# Side-chain changes in a nanobody against human T cell receptor beta variable 6-1

Target, T cell receptor beta variable 6-1: GVTQTPKFQVLKTGQSMTLQCAQDMNHNSMYWYRQDPGMGLRLIYYSASEGTTDKGEVPNGYNVSRLNKREFSLRLESAAPSQTSVYFCASSE

Starting nanobody (VHH): QLQLVESGGGLVQAGGSMRLSCAASRNVDLLSMGWHRQAPGKQRELVAKIVPPMIFYADSVKGRFTISRDNTKNTVYLQMNSLKVEDTAVYYCAATALGGDEEYWGQGTQVTVSS

Co-folded model of the target and the binder:
């Protein structure tokens, strides 16, 4: 399945944080989303295959790393109040 | 320039069904496609969205509306079942281009649900 950490985190404005995602399904593609009331699900970044990353719909303020085939991390370099959200990781063939 | 064209709106009785279609004017790589609606006097709200591989539905339409996409035609559909008077709105198709730089909107199609 897909595992992401942390489940919950409180940050002060300006703090940095990395969200971790791992999958054991040998999937090529991995994705990070945010979900917000009224805005629905928005794609931040994705990785179509190991070694690549591409911007999603709302990439500003985020960075990603495809560490290997299994792991895709999302980094907030300097947290802003607008980044308060529920974050989801997914993978697909 | 990419254009989105909605069709399928109209008048329907409560409890009925309707299918909306939205076609892109050219075959381009779109990251996401979806539907918003705006009822009289209200703010525009997201109804349903395909952001592959995920699909999102507003709580108010879950179980009644189904969004689908035909990538060979760059077309997105909204099947609306068990329609209610509160579903009355102008429905807008929206899409985001690959790379996230551009958001496109259709002109809207009116859906009117009568009791």
């Amino acid at each position: 399945g897909v595992t992401q950490t942390p489940k919950f985190q409180v940050l002060k404005t300006g703090q940095s944080m990395t969200l971790q995602c791992a999958q054991d399904m040998n999937h090529n593609s991995m994705y990070w989303y945010r979900q917000d009331p009224g805005m629905g699900l928005r794609l931040i970044y994705y990785s179509a295959s190991e070694g690549t990353t591409d911007k999603g719909e709302v990439p500003n303020g985020y960075n990603v790393s495809r560490l290997n085939k299994r792991e895709f991390s999302l980094r907030l370099e300097s947290a802003a109040p607008s980044q308060t959200s529920v974050y989801f990781c997914a993978s697909s063939e | 320039q990419l254009q989105l064209v909605e069709s399928g709106g109209g008048l329907v009785q409560a409890g009925g069904s309707m299918r909306l279609s939205c076609a892109a004017s050219r075959n381009v790589d779109l990251l996401s496609m979806g539907w918003h609606r705006q009822a009289p006097g209200k703010q525009r709200e997201l109804v349903a969205k395909i952001v592959p591989p995920m699909i999102f539905y507003a709580d108010s339409v879950k179980g009644r509306f189904t969004i689908s996409r035909d990538n060979t035609k760059n077309t997105v559909y909204l099947q609306m079942n068990s329609l209610k008077v509160e579903d009355t709105a102008v429905y807008y198709c929206a899409a985001t281009a690959l790379g996230g730089d551009e958001e496109y909107w259709g002109q809207g199609t009116q859906v009117t649900v009568s009791s």

The site spans the target's strand residues Y31, Y33, G40, L41, L43, Y46, A90 and S92, a largely aromatic and aliphatic surface, and its charged loop from D54 to E57. All structures and binding changes described here are computed, not measured.

Numbering is sequential along each chain and follows no antibody scheme. Residues belong to the nanobody unless identified as the target's. Each round modifies the baseline, the best design so far, and is compared with it.

## Round 1: K49→A + P53→L

In CDR2, K49 forms a salt bridge with target E57 and a hydrogen bond to the backbone of target L41, while P53 rests against target Y31 and S92. The variant is predicted to bind far worse. It cannot be placed reliably on the target. Alanine can make neither of lysine's polar interactions, a plausible cause, although L53 may contribute.

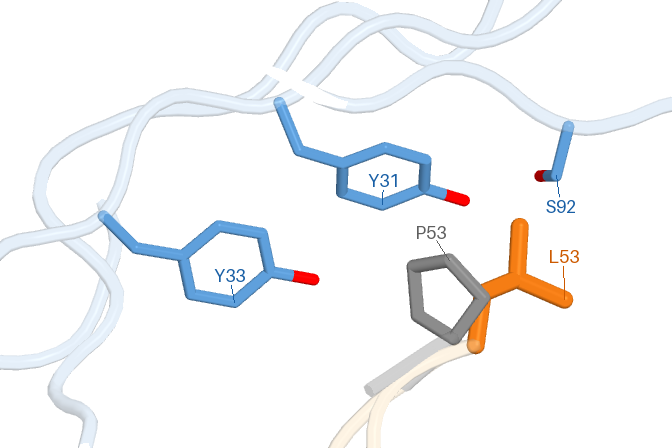
P53→L near target Y31, Y33 and S92, overlaid on the baseline pose, with the old side chain gray, the new one orange and target residues blue. The close-ups each come from a single predicted structure, whose polar contacts are dashed; the description keeps to bonds found in a majority of the models.

## Round 2: S32→F + T96→S

S32 in CDR1 and T96 in CDR3 both hydrogen-bond to target E57. Predicted binding is about the same, and the baseline stays. The nanobody adopts a different pose, with F32 against target Y31, Y33, A90 and S92 and S96 lacking a consistent partner. New aromatic packing may offset the lost hydrogen bonds.

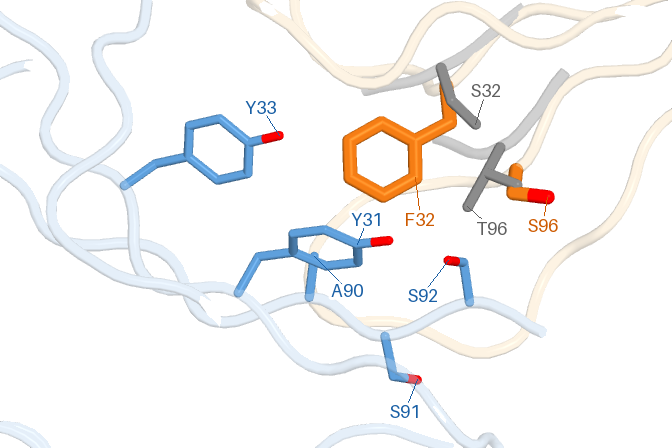
S32→F + T96→S with target Y31, Y33, A90 and S92, the baseline nanobody overlaid on the new pose.

## Round 3: L31→F + S32→I + G100→P

L31 lies against target L43, G56 and E57, S32 hydrogen-bonds to target E57, and G100 in CDR3 grazes target G56 and E57. The result is a poorer predicted binder. Its pose is uncertain, but the missing hydroxyl, added bulk in CDR1 or a proline-constrained CDR3 could each disturb the fit.

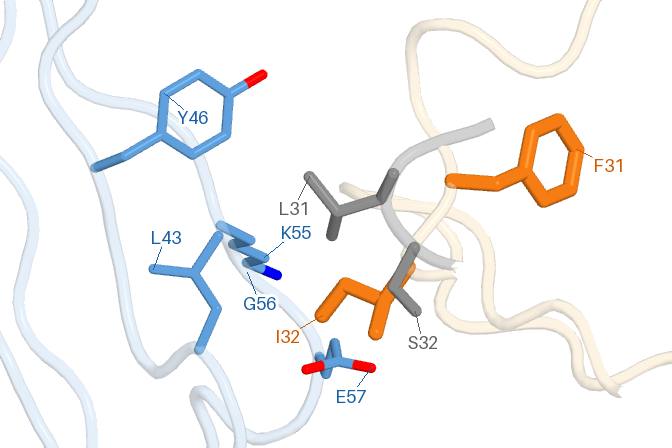
L31→F + S32→I overlaid on the baseline pose, near target L43, Y46, G56 and E57.

## Round 4: K49→Q + M54→W

K49 links target E57 and the target L41 backbone, and M54 in CDR2 contacts target Y33 and L41. Together the changes are predicted to weaken binding greatly, and no dependable pose emerges. Glutamine lacks the charge for a salt bridge, and tryptophan may be too large for the space methionine occupies.

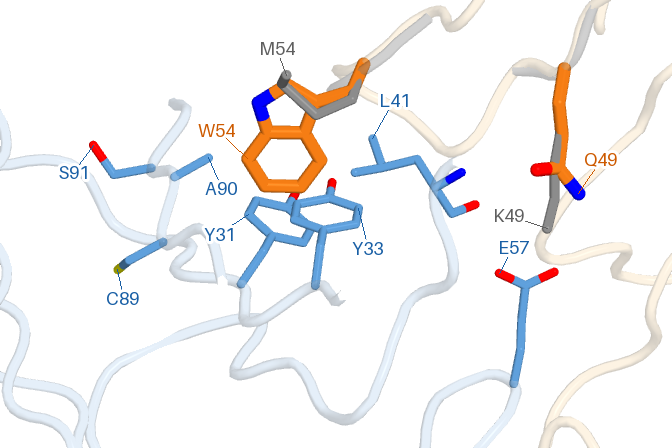
K49→Q + M54→W overlaid on the baseline pose, among target Y33, L41, E57 and A90.

## Round 5: F56→L + G100→D

F56 in CDR2 covers target G40 and L41, whereas G100 only brushes target G56 and E57. This variant is a much poorer predicted binder, with no well-defined placement. Leucine may cover the strand less effectively than a flat ring, and aspartate could be repelled by target E57.

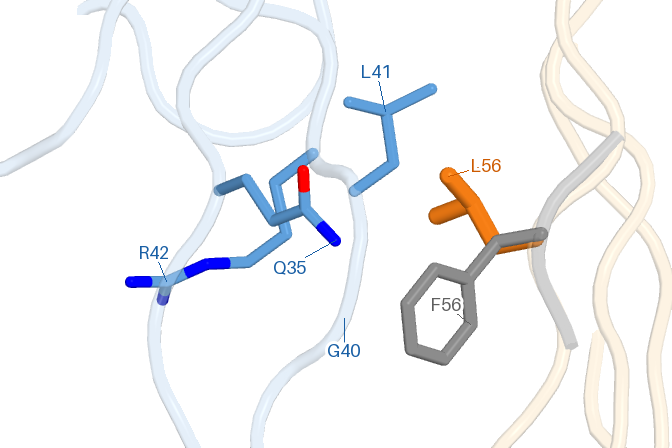
F56→L overlaid on the baseline pose, beside target Q35, G40, L41 and R42.

## Round 6: P53→I + L98→F

P53 contacts target Y31 and S92, and L98 in CDR3 just reaches target Y46. The pair is predicted to strengthen binding, and both changes enter the baseline.

I53 keeps proline's partners and adds target A90. F98 lies against target L43, Y46 and G56, and G99 gains a backbone-to-backbone hydrogen bond with target G56. V51 picks up target L41 and P52 target Y31, while L31 loses its contacts. CDR3 appears to take over the patch that L31 held, although the gain cannot be assigned to either change alone.

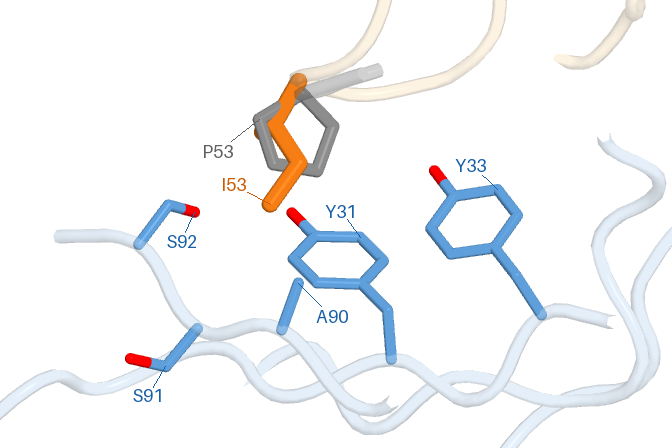
P53→I beside target Y31, Y33, A90 and S92.

## Round 7: V51→I + I53→D + E103→L

V51 in CDR2 sits against target Y33 and L41, I53 meets target Y31, A90 and S92, and E103 in CDR3 has no regular target partner. The variant is predicted to bind much worse. Its pose is unresolved. Burying aspartate's charge on a mostly nonpolar patch is a likely cost, and isoleucine may crowd position 51.

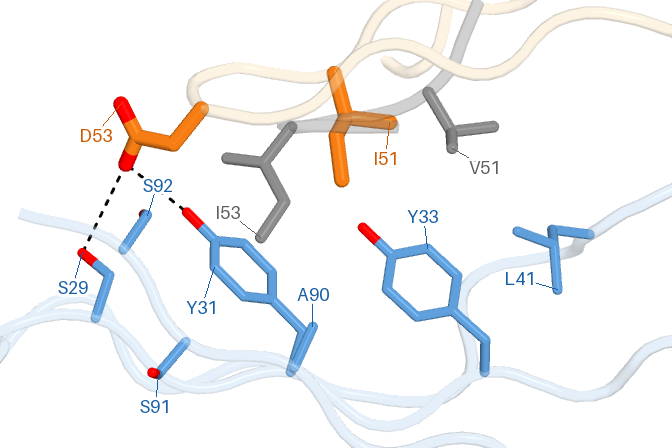
V51→I + I53→D with target Y31, Y33, L41, A90 and S92.

## Round 8: L30→R + P52→G + T96→I

L30 in CDR1 makes marginal contact with target Y46. P52 touches target Y31 and L43 and hydrogen-bonds through its backbone to target Y33, while T96 leans on target E57. The combination is a better predicted binder and becomes the baseline.

R30 hydrogen-bonds to target Y46 and forms a salt bridge with target D54, and I96 stays against target E57. G52 hardly meets target Y33, which now bonds to the V51 backbone. V51 exchanges target L41 for target R42 and L43, and L46 loses target M39. Arginine's long, charged side chain and a more flexible CDR2 may both help.

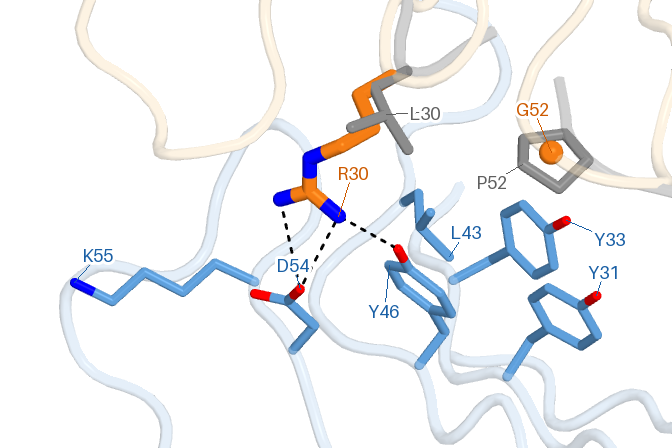
L30→R + P52→G with target Y31, Y33, L43, Y46 and D54.

## Round 9: I53→Q + I96→H + F98→T

I53 contacts target Y31 and S92, with a backbone hydrogen bond to target Y33. I96 touches target E57, and F98 spans target L43, Y46, G56 and E57. These changes are predicted to weaken binding sharply, leaving no trustworthy pose. Each makes a hydrophobic side chain more polar, so lost nonpolar packing is a reasonable explanation.

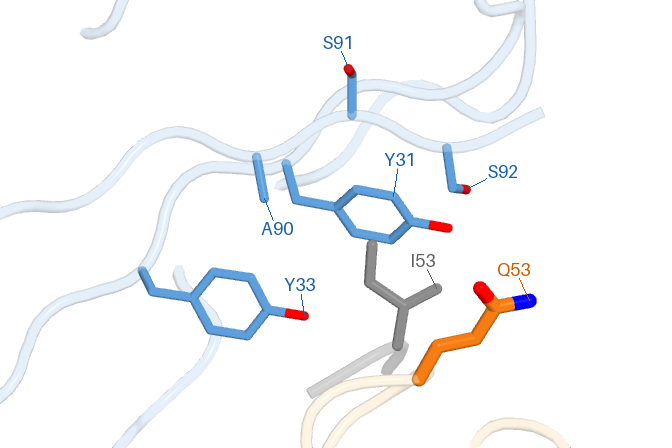
I53→Q overlaid on the baseline pose, near target Y31, Y33, A90 and S92.

## Round 10: K49→Y + F98→Y

K49 holds target E57 and the target L41 backbone, and F98 covers target L43, Y46, G56 and E57. The variant is predicted to bind worse. Y98 retains all of phenylalanine's partners, but Y49 only skims target L41 and E57. This points to the loss of lysine's polar interactions, without excluding a cost from the hydroxyl at 98. V51 regains target L41.

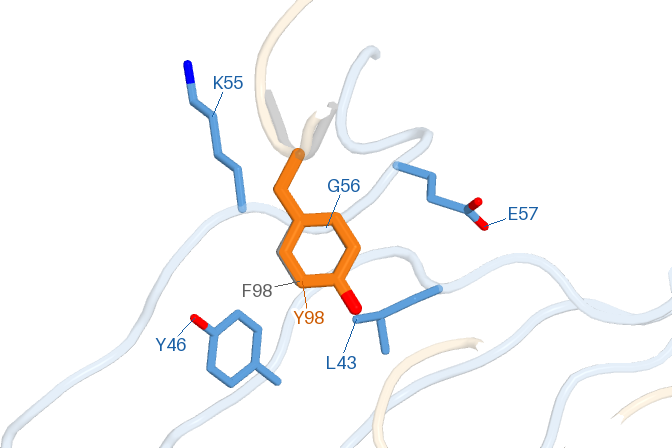
F98→Y against target L43, Y46, G56 and E57.

## Round 11: R30→I + F56→Q + G99→E

R30 engages target Y46 and D54, F56 rests on target G40, and G99 shares a backbone hydrogen bond with target G56. A far poorer predicted binder results.

Q56 contacts target G40 and L41 and bonds to the latter's backbone, and L31 reaches target G56. However, I30 disengages, E99 loses the backbone bond, K49 loses its salt bridge, and F98 leaves target L43 and G56. An added acid near the target's D54 and E57, with arginine gone, may unsettle this whole side of the interface.

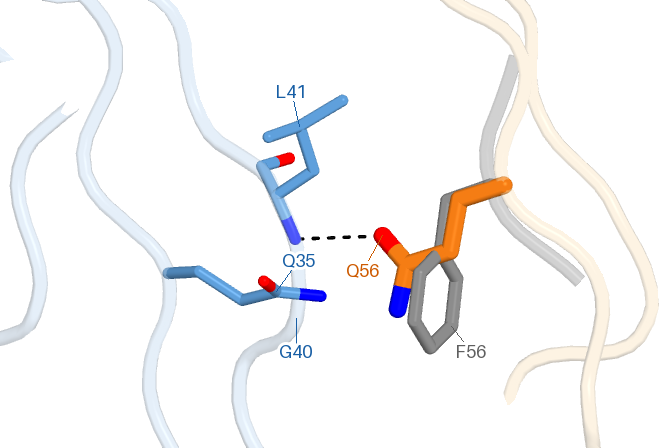
F56→Q beside target Q35, G40 and L41.

## Round 12: M54→Y + G100→N

M54 lies against target Y33 and L41, and G100 sits at the fringe of target G56 and E57. The variant is predicted to bind far worse. Y54 keeps methionine's partners and adds target A90, while N100 has no persistent contact. These contacts do not explain so large a loss.

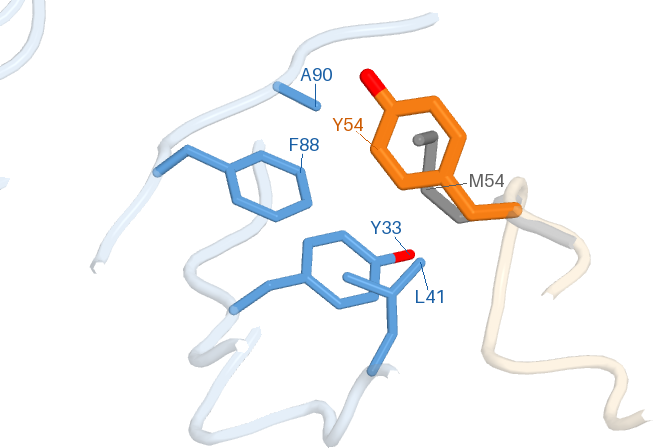
M54→Y among target Y33, L41, F88 and A90.

## Round 13: M54→Y + G100→F

Tyrosine again replaces M54 at target Y33 and L41, now with phenylalanine replacing G100 near target G56 and E57. This pairing is predicted to weaken binding severely, and its pose is uncertain. A rigid ring may fit less well than flexible methionine, or CDR3 may need glycine's backbone freedom. Both tyrosine variants also lose G100, so the explanations remain entangled.

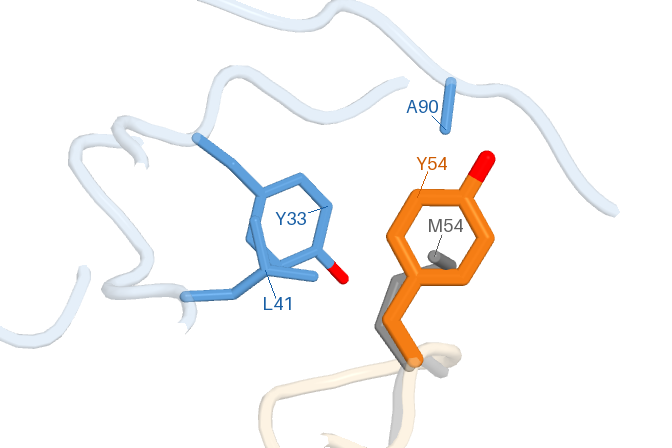
M54→Y with target Y33, L41 and A90.

## Round 14: K49→M + V51→F + F98→D

K49 bonds to target L41 and E57, V51 fits against target Y33, R42 and L43, and F98 covers target L43, Y46, G56 and E57. The design is a much poorer predicted binder and has no reliable pose. Each change could hurt: methionine removes the salt bridge, phenylalanine may overfill valine's space, and aspartate puts an acid near target E57.

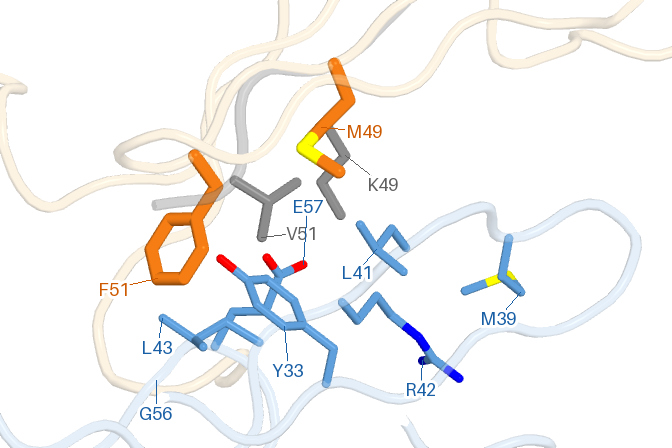
K49→M + V51→F overlaid on the baseline pose, near target Y33, L41, R42, L43 and E57.

## Round 15: L31→M + I53→P

L31 now has no consistent target contact, while I53 touches target Y31 and S92 and bonds through its backbone to target Y33. The variant is predicted to bind better, and both changes are carried forward.

M31 also lacks a stable partner. P53, the starting residue, keeps target Y31 and S92 but not the hydrogen bond, and V51 loses target R42. The contacts do not account for the gain. Proline may usefully stiffen the loop beside G52, or methionine may act indirectly on CDR1.

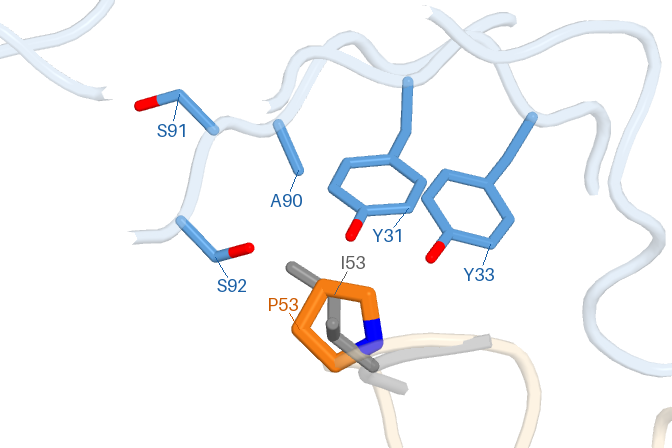
I53→P beside target Y31, Y33, A90 and S92.

## Round 16: R30→S + F98→L

R30 bonds to target Y46 and D54, and F98 lies across target L43, Y46, G56 and E57. The changes are predicted to weaken binding. S30 makes no lasting contact, and L98 retains only target L43 and G56. Both side chains seem too small to replace their predecessors, and neither holds target Y46.

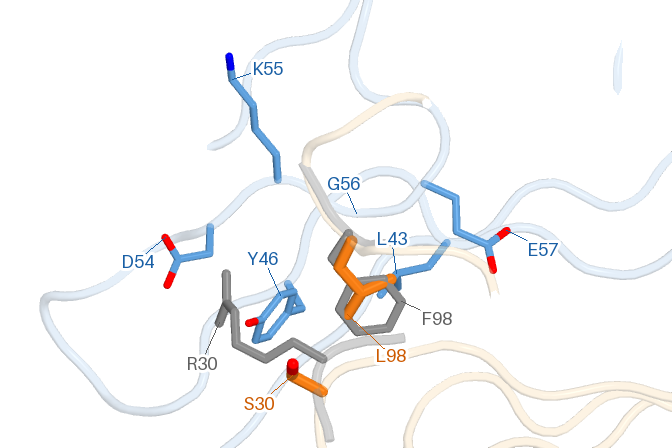
R30→S + F98→L with target L43, Y46, D54, G56 and E57.

## Round 17: F98→V + G99→Y

F98 contacts target L43, Y46, G56 and E57, next to the backbone bond between G99 and target G56. This design is predicted to bind much worse and cannot be positioned with confidence. Valine probably covers too little of the patch, and tyrosine may prevent the close backbone approach that glycine allows.

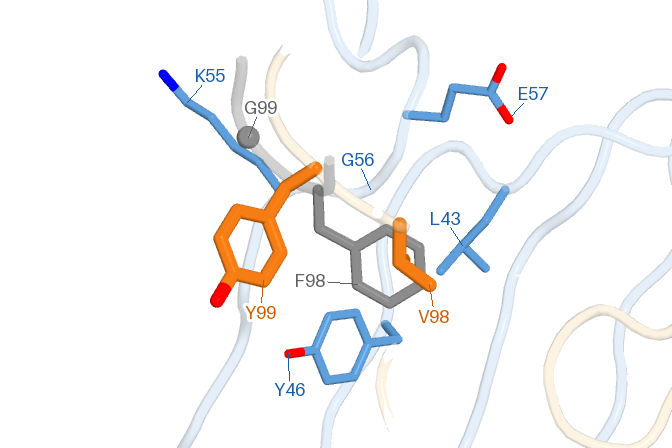
F98→V + G99→Y near target L43, Y46, K55, G56 and E57.

## Round 18: R30→G + P53→I + F56→Y

R30 pairs with target Y46 and D54, P53 meets target Y31 and S92, and F56 covers target G40 and L41. The variant is a poorer predicted binder. I53 and Y56 preserve the packing, I53 restores the backbone bond to target Y33, and V51 regains target R42, but G30 has no steady partner. Losing arginine is a likely cost, possibly compounded by losing proline.

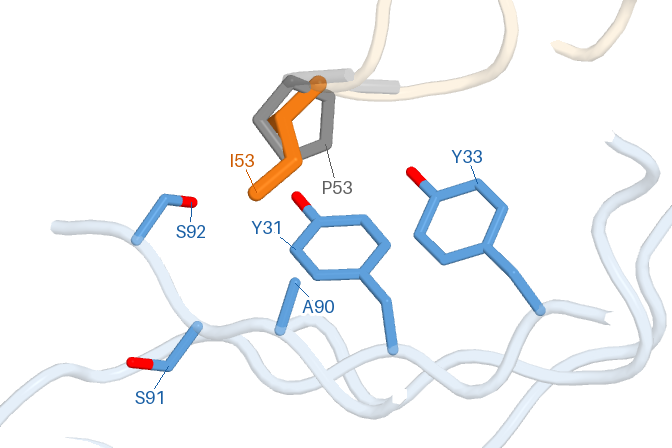
P53→I with target Y31, Y33, A90 and S92.

## The resulting design

The best design is the baseline set in round 15: QLQLVESGGGLVQAGGSMRLSCAASRNVDRMSMGWHRQAPGKQRELVAKIVGPMIFYADSVKGRFTISRDNTKNTVYLQMNSLKVEDTAVYYCAAIAFGGDEEYWGQGTQVTVSS

It differs from the start by L30→R + L31→M + P52→G + T96→I + L98→F. It is predicted to bind far better than the starting nanobody, and its interface is modelled with confidence.

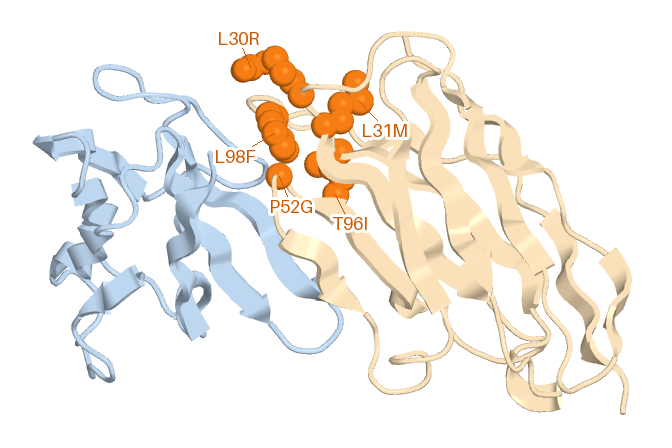
The whole final complex, with the target pale blue, the nanobody pale orange and side chains that differ from the start as orange spheres.

## What the target wants from a binder

Every round combines changes, so preferences at single positions are inferences. At the target's charged loop, the predictions favor long, positive side chains: R30 for target D54 and Y46, and K49 for target E57 and the target L41 backbone. S32 and I96 also flank target E57, although a variant without S32 fares about as well in another pose.

On the target's strands, the predictions favor nonpolar side chains of suitable size. These are compact V51 at target Y33 and L43, P53 at target Y31 and S92, flexible M54 at target Y33, L41 and A90, and aromatic F56 over target G40 and L41. Isoleucine is also accommodated at 53. In CDR3, they favor a phenyl ring at 98, bridging target L43 and Y46 to the loop, followed by G99, whose backbone bonds to target G56.

The predictions disfavor variants that remove the positive charge at 30 or 49, place polar side chains at 53, put rings at 51 or 54, or shrink 98. The same holds for variants that replace G99 or G100, including those that bring an acid toward target E57.